Client: The target is a bacterial AraC family transcriptional regulator: MHYLKRVQQGIDFIEAHLDTVIELSDVAKAAGLSQWHFQRVFRALTNETLKTYIRSRRFAKALDQLLSTKLPILDIAFAAGYETQESFTRAFKSCFRLTPGQYRAFGSRSLFVRKIELDADYLRHIHRNVSLVPELYEQPAMQLVAMRTLFYGIDSEKNNLAKKLPPLWASFLSRLGEVPHAVPGVCYGVVSPVREFSDQLQYFAAVEVSQQAALPQGMQALEVPGARYARFGHQGPPQGIDNTVNYIYSSWLLSSGTSHSGGVDLEMYDSRYSATSDTSLMHYAIPIR

The starting minibinder is: EDPEADLKIEVPGETPEERRERLKRYRERLKRLAREALSKDLGYTVRVRAENILREADEKPVEQAVPLLLVLYDIIKQALEEAKRKAKEGR

Predicted starting complex, target first:
């Protein structure tokens, strides 16, 4: 259960620092995970972004002041770190669907969002109708040839994954015959952050090569280090892959006695993959230690 | 179903007792719809608020419970629209 303990340490860091600036990198460091992986795990466990949770928790003091005092709303906004009442009101309404004034008149504490506790009761409530047994295997280092695109994922307000990845794959597959020494049968998707603390991601549509040769124009070499992997099959519409990934990062990792090694995840596509079929099969593999 | 259509009308000639009975029916409809929506994963903050509001609505007179449940309806409606948008943006 040490993976659950790591996630809880990140949450505890948030709760201890609500009255100061919280850098998402510091939260992840407290959990012993990369920022990108911590955000994935948090969203898998809560179905919301880390920024939304932090904002809701920071309002706890403001909620209490609104109900327990007669302080002007402007003073409460300033105490909450806002420079104007207008910006506070907009943020407050985004979180609670009421203005601060409406909330004060309403008088109900039912809108408080309490600290998340990752206990047995909570974990039972996030049950999914997915139960997958992975193949555990040692993956030797791979040499890949890839096309890359920059994009923003579902943890970013700028999310453009659906606009960026399909054209990349179409272009890569149409040019696959240009890759010397391509190992047939499987194509790989690789995702990584562009920089440690950026919400911008890079995606590689790739194929393994048995030896390096001159790269086709617009393609690049990509090495995947050897590691132990847990590989999960995703049977069904490819649009449902997020459910499989959420299962991996929430239920499986928490129960498996292993942890994510911090290496790269691999999406694996073979002839059983279909972008449009309910009978599609693809695989998702995470590096473990 | 759209519970807003049932809730926003002013009924001419309605007695206070008739209004109270109508509000009791609205309360029960809103509670049912909220519990049905909570079977979906709407996120931690939505779930906590919904559970708290539903509990408070059971404890308050109907005239106070219905405004609480209307706030909950707004919260759930926005969460369902967000979930629908995310499904269209997935791979």
């Amino acid at each position: 259960m040490h993976y659950l303990k790591r996630v809880q340490q990140g949450i505890d860091f948030i709760e201890a620092h609500l009255d100061t600036v919280i850098e998402l990198s510091d939260v992840a460091k407290a959990a012993g995970l990369s920022q990108w992986h911590f955000q994935r795990v948090f969203r898998a466990l809560t179905n919301e972004t880390l920024k939304t949770y932090i904002r809701s928790r920071r309002f706890a003091k403001a909620l209490d002041q609104l109900l327990s005092t007669k302080l002007p709303i402007l003073d409460i906004a300033f105490a909450a770190g806002y420079e104007t009442q207008e910006s506070f009101t907009r943020a407050f309404k985004s979180c609670f669907r009421l203005t601060p004034g409406q909330y004060r008149a309403f008088g109900s504490r039912s809108l408080f969002v309490r600290k998340i506790e990752l206990d047995a009761d909570y974990l039972r409530h996030i049950h999914r109708n997915v139960s997958l047994v992975p193949e555990l295997y040692e993956q030797p280092a791979m040499q890949l040839v890839a096309m890359r695109t920059l994009f923003y994922g579902i943890d970013s307000e700028k999310n453009n994954l659906a606009k960026k990845l399909p054209p990349l794959w179409a272009s890569f597959l149409s040019r696959l015959g240009e890759v010397p020494h391509a190992v047939p049968g499987v194509c790989y998707g690789v995702v990584s952050p562009v920089r440690e603390f950026s919400d911008q991601l890079q995606y590689f549509a790739a194929v393994e090569v048995s030896q390096q040769a001159a790269l086709p124009q617009g393609m690049q070499a990509l090495e995947v280090p050897g590691a132990r992997y847990a590989r999960f099959g995703h049977q069904g519409p490819p649009q449902g892959i997020d459910n499989t990934v959420n299962y991996i990062y929430s239920s499986w990792l928490l129960s498996s006695g292993t942890s994510h090694s911090g290496g790269v995840d691999l999406e694996m596509y073979d002839s059983r993959y279909s972008a449009t079929s309910d009978t599609s099969l693809m695989h998702y593999a995470i590096p473990i230690r | 179903e759209d519970p807003e259509a049932d809730l926003k009308i002013e009924v001419p000639g309605e007695t206070p007792e008739e209004r109270r009975e109508r509000l009791k029916r609205y309360r029960e409809r809103l509670k049912r719809l909220a519990r049905e929506a909570l079977s979906k994963d709407l996120g931690y903050t939505v779930r906590v608020r919904a559970e708290n509001i539903l509990r408070e609505a059971d404890e308050k007179p109907v005239e106070q419970a219905v405004p609480l449940l209307l706030v909950l309806y707004d919260i759930i409606k926005q969460a369902l629209e967000e979930a629908k948008r995310k499904a269209k943006e997935g791979r």

Consultant: All structures and binding outcomes here are computed, with no measurements behind them.

Client: Is the G43Y+V71Y+R91I mutant worth pursuing?

Consultant: No, it is predicted to bind far worse. Originally, the binder's G43 lies against target T46, N47 and E48, V71 rests on target L98, and R91 pairs with target E267. The mutant has no reliable placement. The tyrosines may crowd the interface, but no single mutation can be blamed.

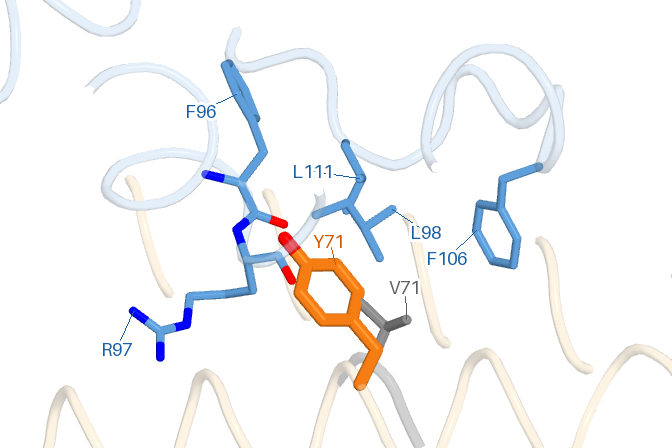
V71Y is overlaid on the earlier pose near target F96, R97 and L98, with the old side chain gray, the new orange and target residues blue. These views use one predicted model apiece and draw its polar contacts as dashes; some don't hold up in repeat predictions, and the text doesn't count them.

Client: Does I75Y improve or worsen predicted binding?

Consultant: It worsens it. I75, on the binder's third helix, leans against target R97. With tyrosine, no convincing complex emerges, perhaps because the ring is too bulky.

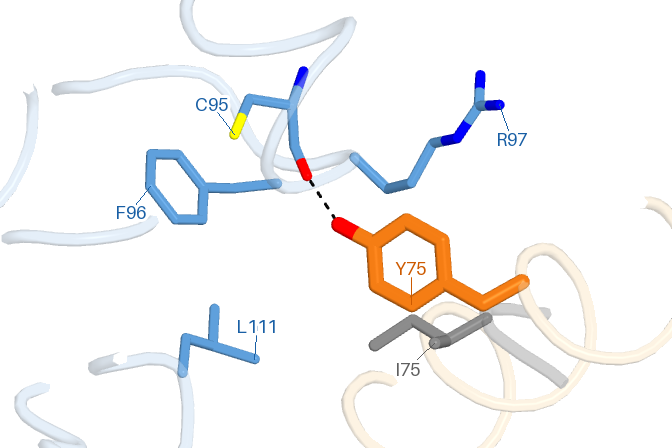
I75Y is shown with target C95, F96, R97 and L111.

Client: So if I introduce D41T+V71Q, does binding go down?

Consultant: No, it is predicted to hold steady. Binder loop position 41 still touches target N47 but loses its backbone hydrogen bond there and its salt bridge to target R128. Binder Q71 trades contact with target L98 for a hydrogen bond to the target's F96 backbone, possibly compensating. The starting design stays.

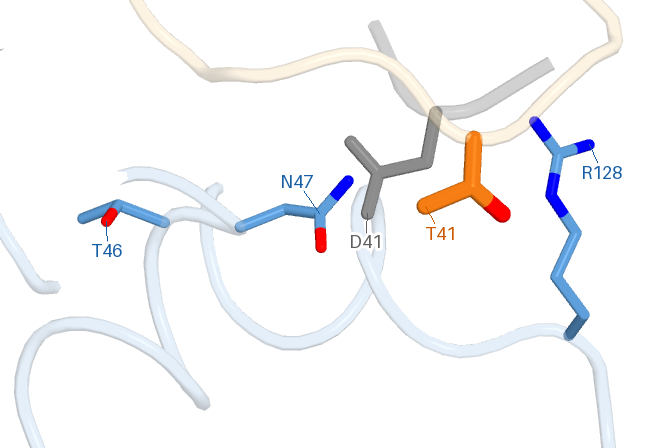
D41T appears beside target T46, N47 and R128.

Client: Is T45S worth pursuing?

Consultant: Yes, it is predicted to bind better and becomes the best design so far. On the binder's second helix, serine keeps threonine's hydrogen bonds to target E48 and contact with target V113. Both it and binder R49 gain hydrogen bonds to target S56. Dropping the methyl group probably lets the hydroxyl settle into this polar spot.

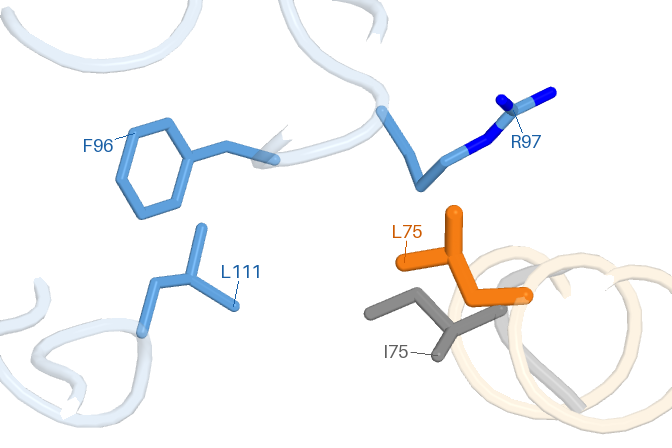
I75L is overlaid on the earlier pose near target F96, R97 and L111.

Client: One mutant belongs just before T45S and is compared with the starting design. Does I53K+I75L improve or worsen binding?

Consultant: It greatly worsens predicted binding, so only T45S carries forward. Binder I53, on the second helix, meets target L111, and binder I75 meets target R97. The mutant cannot be placed reliably. A charge beside leucine may be costly, though I75L could contribute.

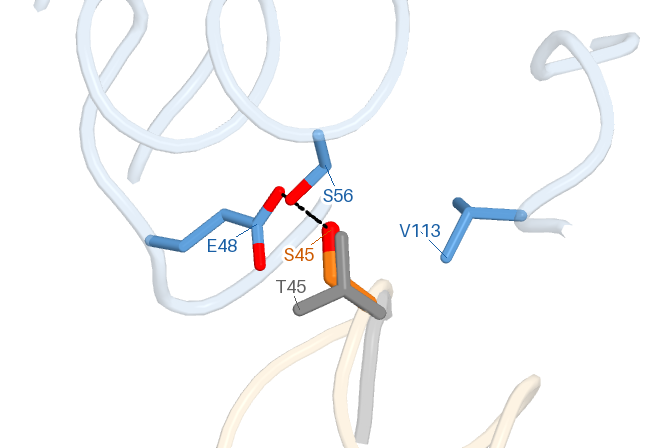
T45S is shown with target E48, S56 and V113.

Client: So if I add E56Q to T45S, does binding go down?

Consultant: Yes, predicted binding drops. E56, on the binder's second helix, hydrogen-bonds to target S108 and S110, whereas glutamine merely rests against S110. Binder N52 also loses a bond to that serine. The charged carboxylate may suit these hydroxyls better, and new contacts elsewhere apparently fail to compensate.

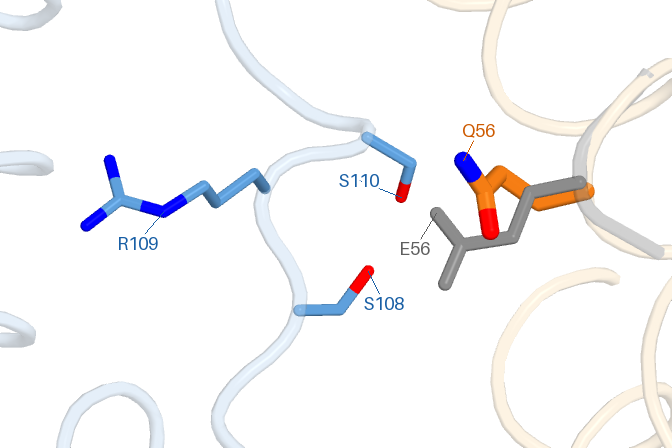
E56Q appears beside target S108, R109 and S110.

Client: Is D41E+L70K worth pursuing?

Consultant: Yes, predicted binding improves, and both mutations carry forward. Binder E41 keeps the backbone hydrogen bond to target N47 but no longer nestles against it. Binder L70 grazes target R97, while K70 has no lasting contact. Neither explains the gain directly, although further along the third helix, I75 now meets target F96 and Q78 hydrogen-bonds to target R97.

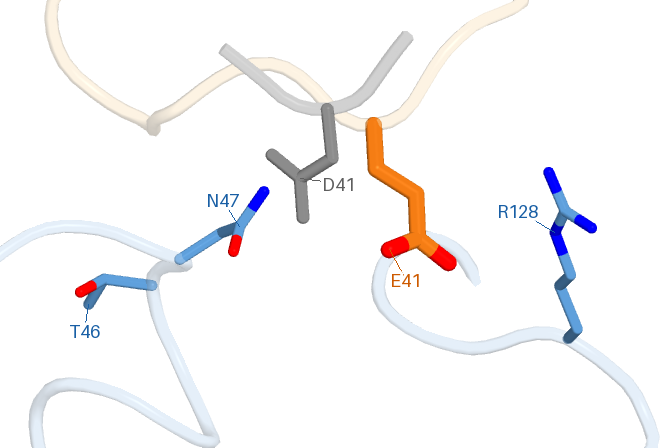
D41E is shown with target T46, N47 and R128.

Client: Can you tell me whether G43L+N52Q improves or worsens binding?

Consultant: It sharply worsens predicted binding, leaving no trustworthy pose. N52, on the binder's second helix, hydrogen-bonds to the target backbone at S110 and F112. Glutamine may overshoot those partners, or leucine may not fit where the binder's G43 skirts the target.

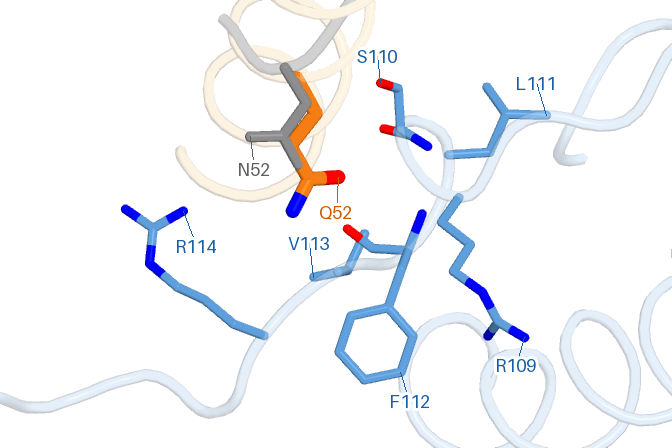
N52Q is overlaid on the earlier pose near target S110, L111 and F112.

Client: If I introduce E56T+V71L, does binding go down?

Consultant: Yes, it is expected to drop. Binder L71 keeps contact with target L98 and adds L111, but binder T56 loses glutamate's hydrogen bonds to target S108 and S110. The resemblance to E56Q points toward position 56, without clearing V71L.

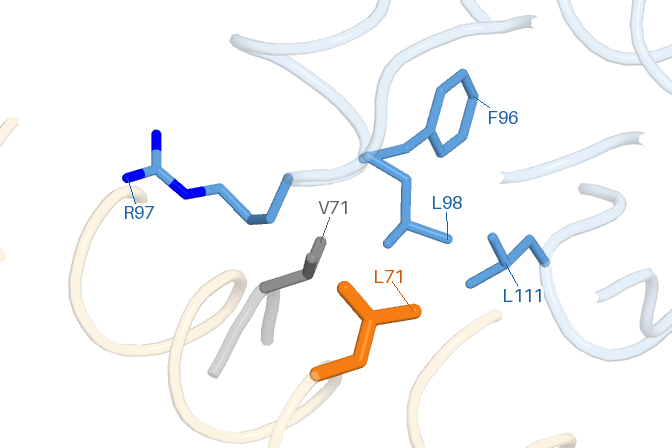
V71L appears among target F96, R97, L98 and L111.

Client: Is K88R worth pursuing?

Consultant: Not for binding, which is predicted to be about the same. Neither side chain in the binder's tail holds onto the target. Binder R91 regains a salt bridge to target E267, without evident benefit, and the mutation is left behind.

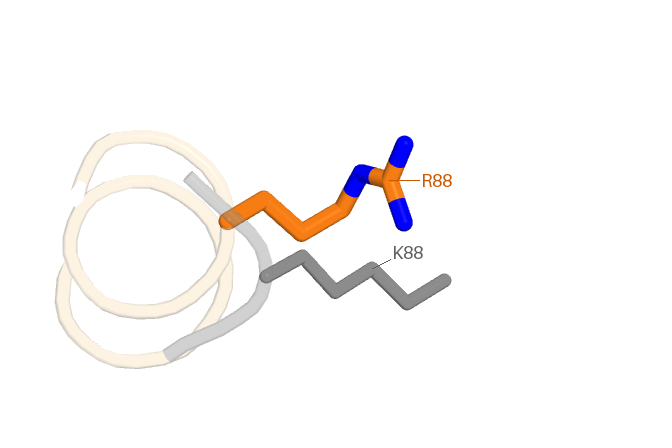
K88R is shown with no target residue close enough to draw.

Client: Does V46Q+G90R improve or worsen binding?

Consultant: It improves predicted binding, giving the best design so far. Binder position 46 only brushes target E48 either way. In the tail, G90 grazes target A162, whereas the long R90 lies against target Q239. Binder L42 also gains a backbone hydrogen bond to target N47. Arginine's reach may help, but the mutations' contributions cannot be separated.

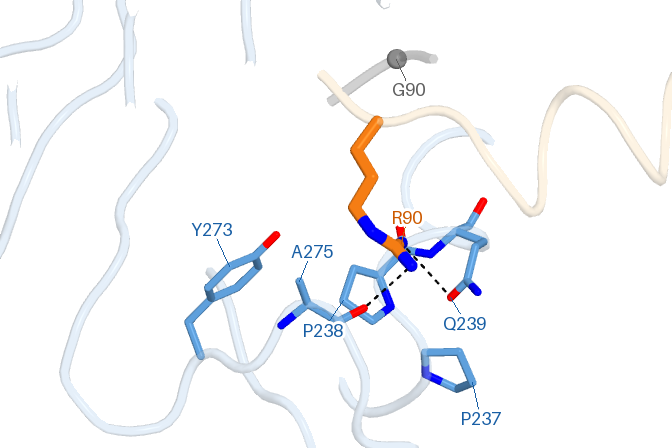
G90R is shown near target P238, Q239 and Y273, with the old binder overlaid on the new pose.

Client: So if I introduce K86E+R91H, does binding go down?

Consultant: No, modelled binding holds steady, and neither mutation is kept. In this comparison, neither binder position has a persistent target contact before or after, which fits the neutral result.

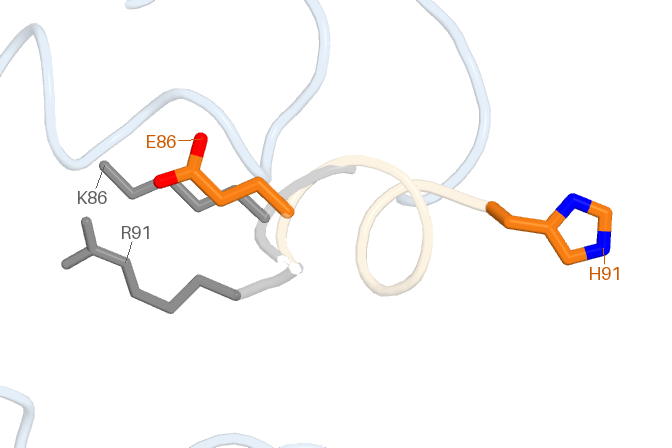
R91H and K86E are shown with the old binder overlaid on the new pose and no target residue near enough to draw.

Client: Is K60L+L68I+L80E worth pursuing?

Consultant: Yes, it is predicted to bind far better, and all three carry forward. Binder loop position 60 goes from no steady contact to brushing target S108. On the third helix, I68 keeps leucine's contact with target L111 but leaves target F106, which binder E63 now meets. Binder position 80 stays uninvolved. Binder Y44 and N52 gain hydrogen bonds to the target backbone at I116 and S110, respectively, while other contacts disappear. A subtle reseating is plausible, but the contacts don't readily explain so large a gain.

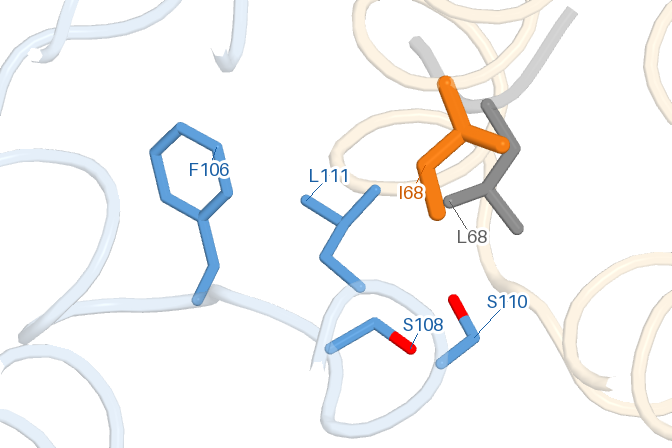
L68I appears beside target F106, S108, S110 and L111.

Client: Does S45L+N52H improve or worsen binding?

Consultant: It makes predicted binding much worse. Binder L45 touches more of the target, including T52 and Y53, but sacrifices serine's side-chain hydrogen bonds to target E48 and S56. Binder H52 keeps the bond to the target's F112 backbone and loses the one to S110. Added bulk seems a poor substitute for these polar links, though either mutation could dominate.

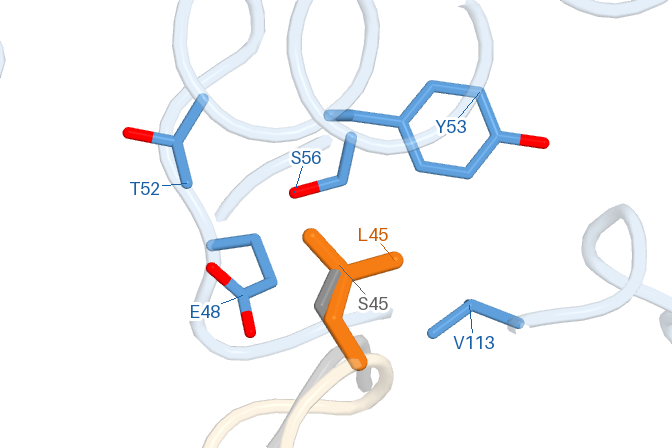
S45L is shown with target E48, T52, Y53, S56 and V113.

Client: Which design comes out best overall?

Consultant: The one carrying D41E+T45S+V46Q+K60L+L68I+L70K+L80E+G90R, with a confident modelled interface and far better predicted binding than the start: EDPEADLKIEVPGETPEERRERLKRYRERLKRLAREALSKELGYSQRVRAENILREADELPVEQAVPILKVLYDIIKQAEEEAKRKAKERR

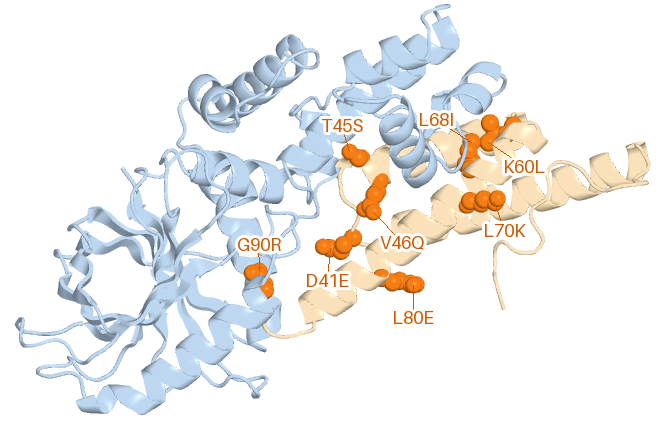
The final complex shows the target in pale blue, the binder in pale orange and the mutated side chains as orange spheres.

Client: What does this target want from a binder?

Consultant: The predictions favor a second helix that hydrogen-bonds to the target's S110–I116 loop backbone through Y44, R49 and N52. Binder Y44 also nestles among target Y53, V113, I116 and Y122, though no mutant tests it or R49. A small hydroxyl is favored at binder position 45, and glutamate over glutamine at 56, even though its hydrogen bonds are absent from the final model.

On the third helix, medium-sized hydrophobic I68 and V71 cover target L111, with V71 also meeting target F96. The binder's acidic E4 and D74 pair with target R97. Binder positions 41, 86, 88 and 91 appear more tolerant.

The predictions argue against tyrosine at binder position 75. Less certainly, since these mutations come in combinations, they discourage bulk at 43 and 45, a positive charge at 53, and replacing asparagine at 52.